Client: The target is ferrous iron transport protein A from Rheinheimera: MKTLWDMPRGQTAEIAAITQTLPQQIQQRLFEMGFEPGRALTCVQRGPFSGPVVVTVADCVYSLEQAIAREIHIRSS

The starting nanobody, numbered sequentially rather than by an antibody scheme, is: QWQLVESGGGLVQAGGSLRLSCTASGFTSTPRIMGWYRQTAGNEREWVALINDGLEAAYADSVKGRFTISRDNAKNTVYLQMNSLKPEDTAVYYCTALVRIPGLGIDRVYWGQGTPVTVSS

Backbone model:
Amino acid sequence: MKTLWDMPRGQTAEIAAITQTLPQQIQQRLFEMGFEPGRALTCVQRGPFSGPVVVTVADCVYSLEQAIAREIHIRSS
Amino acid sequence: QWQLVESGGGLVQAGGSLRLSCTASGFTSTPRIMGWYRQTAGNEREWVALINDGLEAAYADSVKGRFTISRDNAKNTVYLQMNSLKPEDTAVYYCTALVRIPGLGIDRVYWGQGTPVTVSS
Repeated sequence: MKTLWDMPRGQTAEIAAITQTLPQQIQQRLFEMGFEPGRALTCVQRGPFSGPVVVTVADCVYSLEQAIAREIHIRSS
Repeated sequence: QWQLVESGGGLVQAGGSLRLSCTASGFTSTPRIMGWYRQTAGNEREWVALINDGLEAAYADSVKGRFTISRDNAKNTVYLQMNSLKPEDTAVYYCTALVRIPGLGIDRVYWGQGTPVTVSS
């Protein structure tokens, strides 16, 4: 299953799921920020420093480290 | 009310130099990463150079050896020295600041209004 960590720059995808391996508090905070199943996201950039991925979600821009981004599953829109 | 104030852009001939600066204020914590993206007409924004609060810098391949990023943590200011400029460096340059969201491996990304740079041949 493809994850947010695997998104190439410029691609738009839809969030399929957030895995249960993340602590429940982190899952809830991600949901509140707009990271929820069915939400569209766009990869703006792949960054340095061991791999942040920069995405637009719900009109905000976030940079996610690999440990979080690999736990957000996506599907092609 | 956060603010990113960019300066230093303008018109320069190919082979010339410009120095961009950007000062961050009003953020709840010091940005973990600051730097620059750029955007040409009709294209997506692309990163140019980023520097963390430990002063480790990273550059896009297209600017390595020509651009130098530096950061003054006491002033929350980032600088981009752009040397050996080429017409393809023509773009609007956006200051960016990445501010860590506590307890998450996520930064909120903020953008300045952009400063135009034109490199004539």

Consultant: Every structure and outcome here is a computed prediction, with no experiment to confirm it.

Client: With the starting nanobody as the template, does the Asp107→Glu variant outperform it at binding?

Consultant: No, it is predicted to underperform. Asp107, in the binder's CDR3 loop, makes a backbone-to-backbone hydrogen bond with target Ser63. Glutamate keeps the charge and adds a carbon, yet yields no reliable binding pose, so side-chain length may matter here.

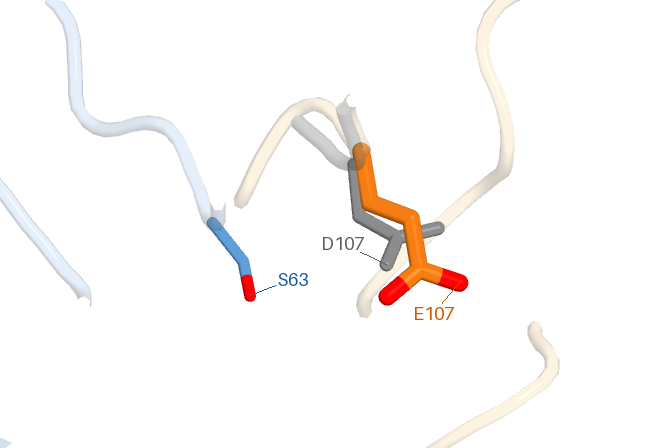
Asp107→Glu beside target Ser63, with the old side chain gray, the new one orange and target residues blue. The close-ups each come from a single predicted structure, whose polar contacts are dashed; a bond that most other predictions lack is treated as absent in the text.

Client: Would Asp107→Leu hurt the binder's grip on the target?

Consultant: Yes, it is expected to weaken binding. Leucine is close to aspartate in size but nonpolar, and the complex becomes too uncertain to trace the bond to target Ser63. Since glutamate also falls short, the loop may need a side chain both short and polar.

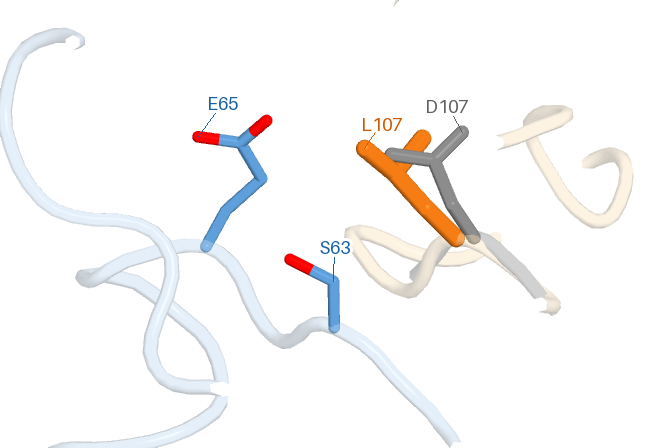
Asp107→Leu with target Ser63 and Glu65.

Client: Would you keep Ala58→Thr or drop it?

Consultant: Either way; predicted binding doesn't shift. Both residues rest against target Pro48 and Phe49 from CDR2, suggesting room for a slightly larger group. Binder Trp47 loses its packing against target Gln45 at no apparent net cost. The template keeps alanine.

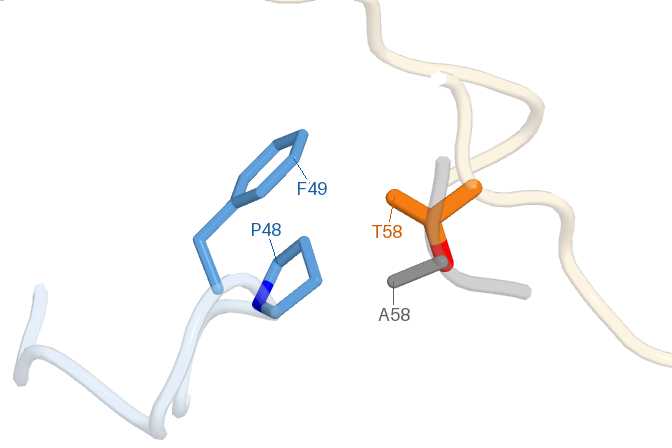
Ala58→Thr with target Pro48 and Phe49.

Client: Does Glu56→Ile outperform the template?

Consultant: No, they are predicted to perform alike. Glu56 in CDR2 lies against target Phe49, whereas isoleucine finds no lasting contact. Elsewhere, binder Glu44 gains a backbone hydrogen bond to target Arg9. The lost contact may be minor or compensated, and the template stays unchanged.

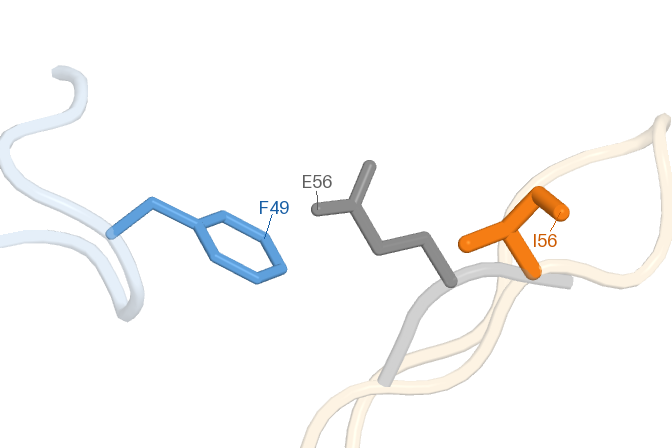
Glu56→Ile beside target Phe49.

Client: Would Ile101→Trp loosen the binder's hold?

Consultant: Yes, modelled binding weakens. Ile101 in CDR3 nestles against target Met33 and Tyr62, a good match for a hydrophobic side chain. Tryptophan leaves the binder without a dependable placement, perhaps because its double ring is too bulky for that spot.

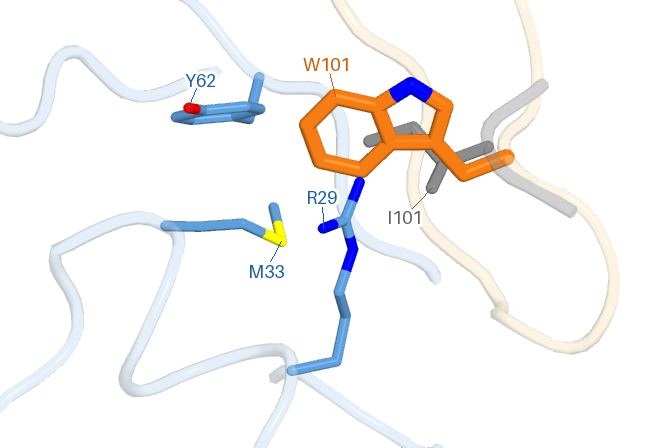
Ile101→Trp among target Arg29, Met33 and Tyr62.

Client: Should I keep Arg100→Phe or drop it?

Consultant: Drop it; predicted binding suffers. Arg100 in CDR3 forms a salt bridge with target Glu65. An uncharged aromatic ring cannot replace that pairing, which plausibly explains why no convincing complex emerges.

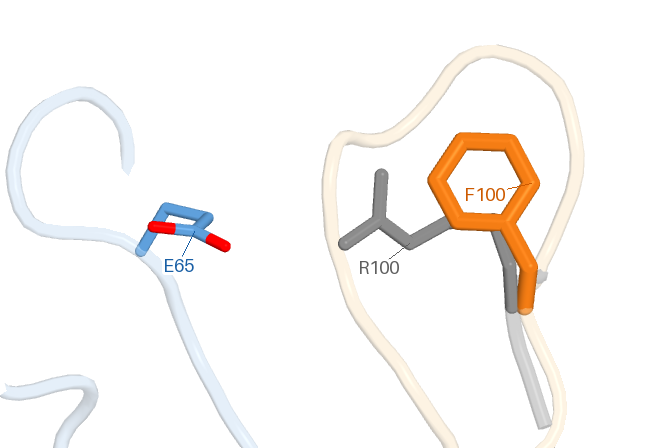
Arg100→Phe beside target Glu65.

Client: Does Arg100→Asn/Asp107→Ser bind better than the template?

Consultant: No, it is computed to underperform. The original residues supply the salt bridge to target Glu65 and the backbone bond to target Ser63, while the small, neutral replacements give no trustworthy pose. Polarity alone seems insufficient, though the two effects cannot be separated.

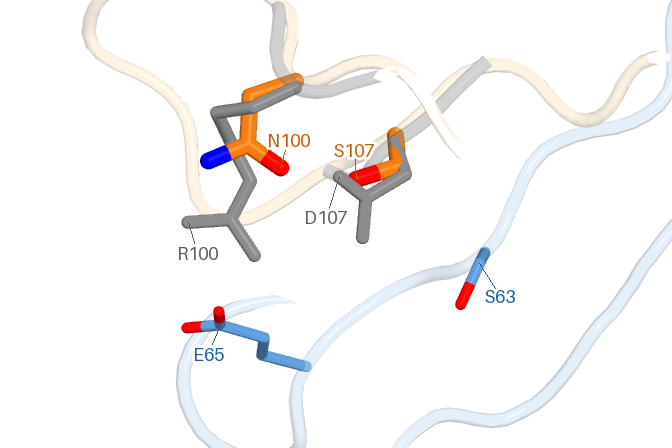
Arg100→Asn/Asp107→Ser with target Ser63 and Glu65.

Client: Would Val109→Ile hurt the grip?

Consultant: No, it is predicted to improve it, and this variant becomes the template. Val109 in CDR3 touches target Val61, Tyr62 and Ser63. Isoleucine preserves the backbone hydrogen bond with Val61 and trades the Tyr62 contact for target Val54, so its extra carbon may fill the hydrophobic surface of these strands better.

The binder's framework contacts shift too. Its Glu46 gains a salt bridge with target Arg9, and its Trp47 gains hydrogen bonds to target Gln45 and Arg46. Meanwhile, binder Tyr37 leaves Gln45 and binder Arg45 loses its bond to Arg9.

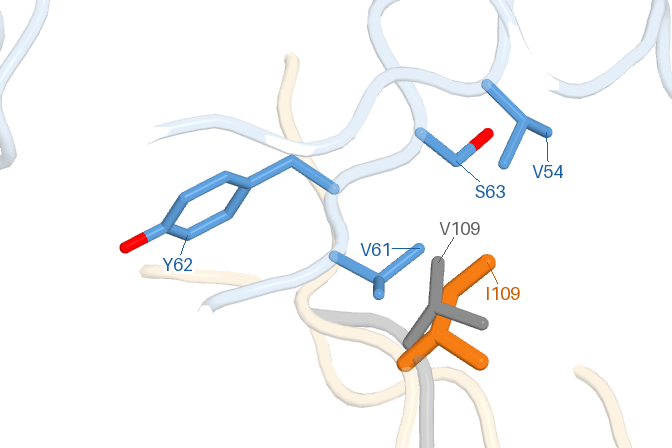
Val109→Ile among target Val54, Val61, Tyr62 and Ser63.

Client: Would you keep or drop Ile33→Phe/Ile51→Leu/Arg100→Asp/Ile106→Val?

Consultant: Drop it; predicted binding suffers badly. In the template, Ile33 in CDR1 leans on target Phe49, Ile51 in CDR2 grazes the same ring, and Ile106 in CDR3 sits among target Met33, Tyr62, Leu64 and Ile68. The variant cannot be placed reliably. Replacing binder Arg100 with an acid near target Glu65 is a likely contributor, but no mutation is isolated.

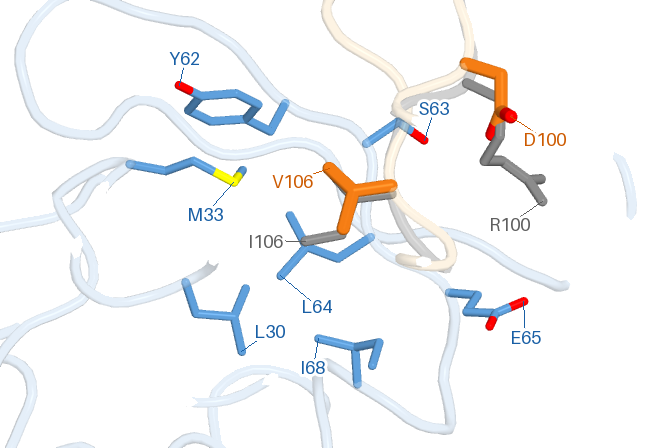
Arg100→Asp/Ile106→Val with target Met33, Tyr62, Leu64, Glu65 and Ile68.

Client: Does Leu104→Glu outperform the template?

Consultant: No, it is predicted to underperform by a wide margin. Leu104 in CDR3 presses against Ile26, Arg29 and Met33 on a helical part of the target, and glutamate gives no credible pose. Despite the nearby arginine, burying a charge on this largely greasy patch is probably costly.

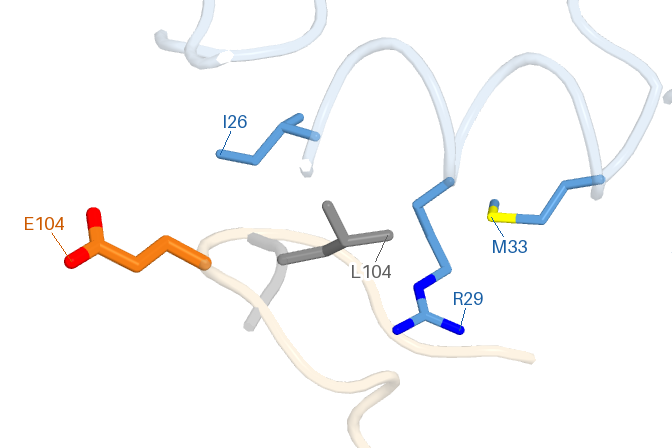
Leu104→Glu with target Ile26, Arg29 and Met33.

Client: Would Gly105→Arg/Ile106→Thr weaken the binder's hold?

Consultant: No, the computed hold improves, and both CDR3 mutations enter the template. Arg105 retains glycine's backbone bond with target Glu65 and adds packing against Glu65 and Ala67. Thr106 still touches target Tyr62 and Leu64 but gives up Met33 and Ile68, while binder Leu104 exchanges target Arg29 for Leu30.

A long, positive side chain near the target's glutamate may offset the smaller threonine, but neither mutation can be credited alone.

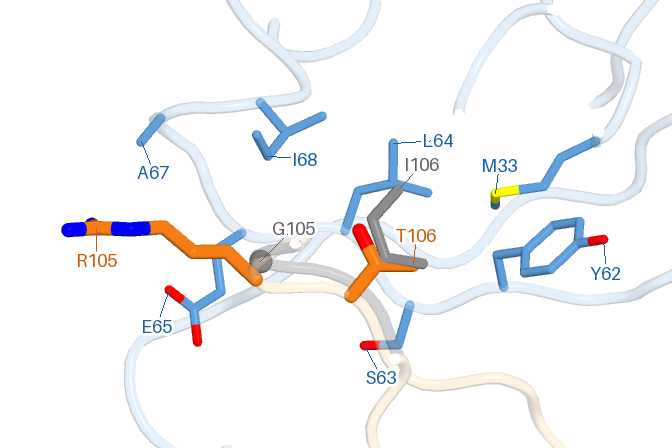
Gly105→Arg/Ile106→Thr with target Met33, Tyr62, Leu64, Glu65, Ala67 and Ile68.

Client: Is Ser29→Phe/Glu56→Arg/Leu98→Lys/Thr106→Val one to keep or drop?

Consultant: Drop it; expected binding falls sharply. In the template, Ser29 in CDR1 has no stable contact, Glu56 skims target Phe49, Leu98 in CDR3 brushes target Ser63, and Thr106 meets target Tyr62 and Leu64. The variant's placement is uncertain, and these contacts don't reveal which mutation does the damage.

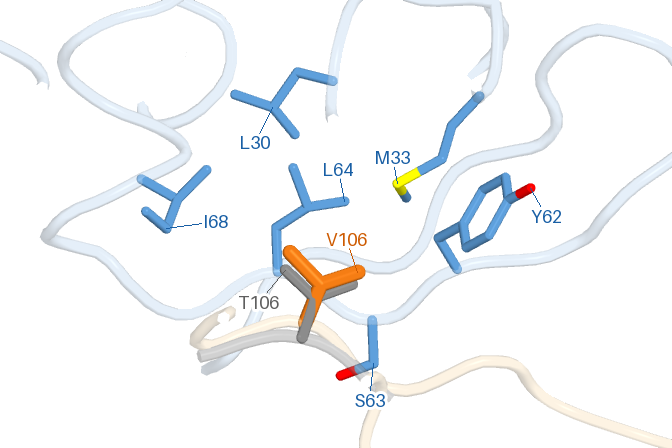
Thr106→Val among target Leu30, Met33, Tyr62, Leu64 and Ile68.

Client: Does Arg100→Glu beat the template at binding?

Consultant: No, it is predicted to do far worse. The salt bridge with target Glu65 loses its positive partner, and no well-defined complex remains. Two acids would probably repel each other here.

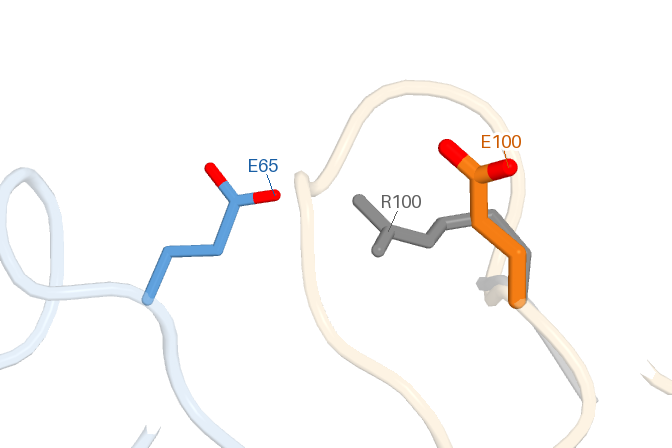
Arg100→Glu beside target Glu65.

Client: Would Glu56→Ile/Arg100→Lys hurt the grip?

Consultant: Yes, modelled binding weakens greatly. The template's light touch on target Phe49 and salt bridge to target Glu65 give way to an unreliable pose. Isoleucine at 56 is neutral in the starting nanobody, so suspicion falls on lysine, although the template now differs. Arginine's reach and forked hydrogen-bonding tip may matter beyond its charge.

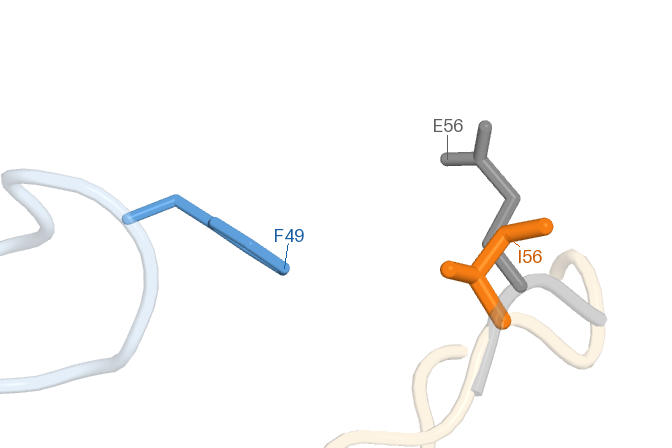
Glu56→Ile with target Phe49.

Client: Would you keep Glu56→Lys or drop it?

Consultant: Keep it; predicted binding improves, making this the template. Where glutamate only grazes target Phe49, lysine settles against it. Its long carbon chain and positive tip may suit an aromatic ring. Removing the acid seems insufficient by itself, given that isoleucine brings no gain in the starting nanobody.

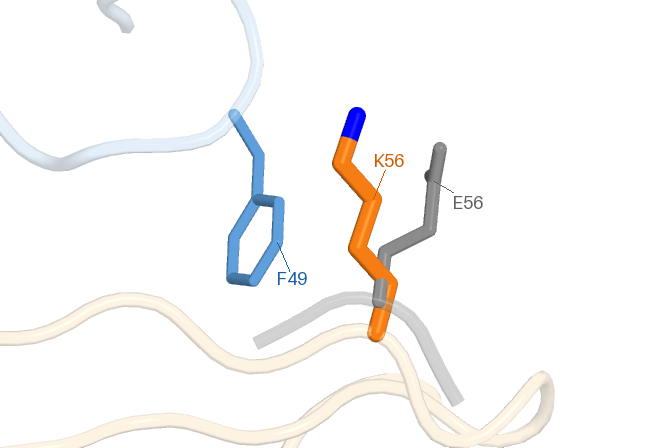
Glu56→Lys beside target Phe49.

Client: Does Pro102→Glu/Asp107→Met outperform that template?

Consultant: No, it is expected to underperform severely. Pro102 and Asp107 in CDR3 make backbone hydrogen bonds to target Arg29 and Ser63, respectively, and the variant has no dependable pose. Their side chains may shape the loop for those bonds, though the blame cannot be divided.

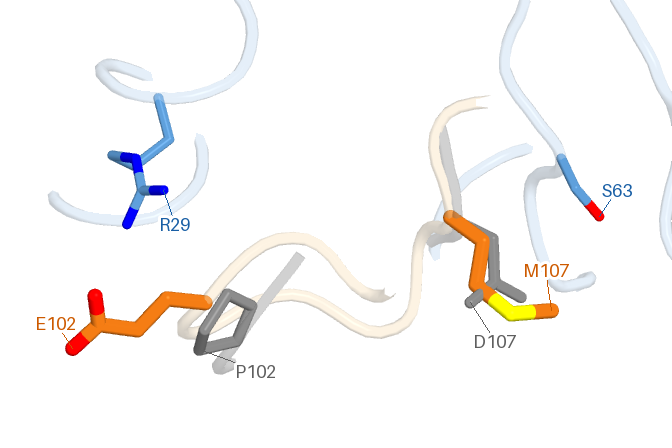
Pro102→Glu/Asp107→Met with target Arg29 and Ser63.

Client: Would Thr28→Ser/Asp53→Asn/Leu98→Glu/Val99→Phe hurt the binder's grip?

Consultant: No, it is predicted to improve it, so all four join the template. Positions 28 in CDR1, 53 in CDR2 and 99 in CDR3 make no persistent target contact before or after, and 98 only brushes target Ser63 either way. Binder Arg108 gains contact with target Cys60, while binder Lys56 loses its packing against target Phe49. The contacts don't clearly explain the gain, which may be indirect.

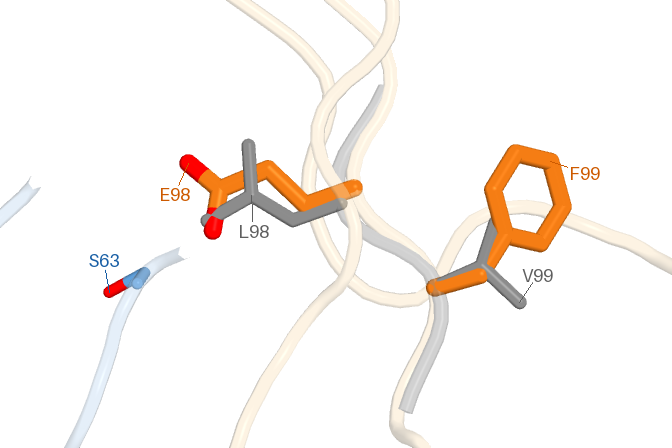
Leu98→Glu/Val99→Phe with target Ser63.

Client: Which design is best overall?

Consultant: That latest template, which is predicted to bind far better than the start. It carries Thr28→Ser/Asp53→Asn/Glu56→Lys/Leu98→Glu/Val99→Phe/Gly105→Arg/Ile106→Thr/Val109→Ile.

Its sequence is: QWQLVESGGGLVQAGGSLRLSCTASGFSSTPRIMGWYRQTAGNEREWVALINNGLKAAYADSVKGRFTISRDNAKNTVYLQMNSLKPEDTAVYYCTAEFRIPGLRTDRIYWGQGTPVTVSS

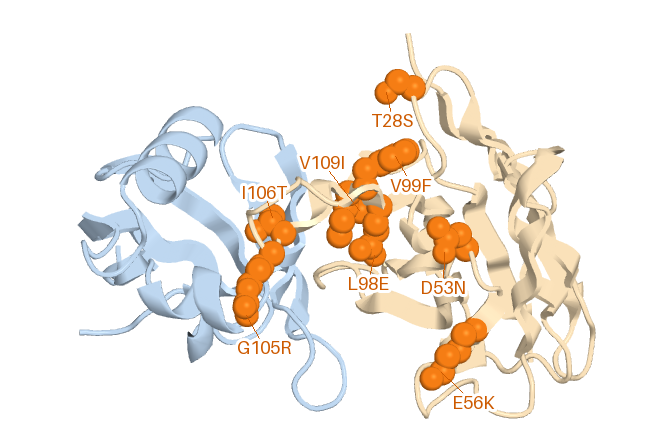
The whole final complex, with the target pale blue, the binder pale orange and side chains that differ from the start as orange spheres.

Client: What does this target want from a binder?

Consultant: The predictions favor an interface carried by CDR3, with binder residues 105, 107 and 109 pairing backbone to backbone with target Glu65, Ser63 and Val61. They favor arginine at 100 for the salt bridge to Glu65, aspartate at 107, and Arg105 with Thr106 as a pair.

Medium-sized hydrophobic side chains suit the surrounding surface: binder Ile101 on target Met33 and Tyr62, Leu104 on target Ile26, Leu30 and Met33, and Ile109 on target Val54 and Val61. The binder's framework adds support through Glu44, Trp47 and Trp111. CDR2 looks more tolerant, with lysine favored at 56 even though its packing does not persist.

The predictions argue against replacing binder Arg100, probably even with lysine, swapping Asp107 for a longer or nonpolar residue, crowding 101 with tryptophan, or putting an acid at 104. Keeping binder Pro102 also looks prudent, though that evidence comes only from a double mutation.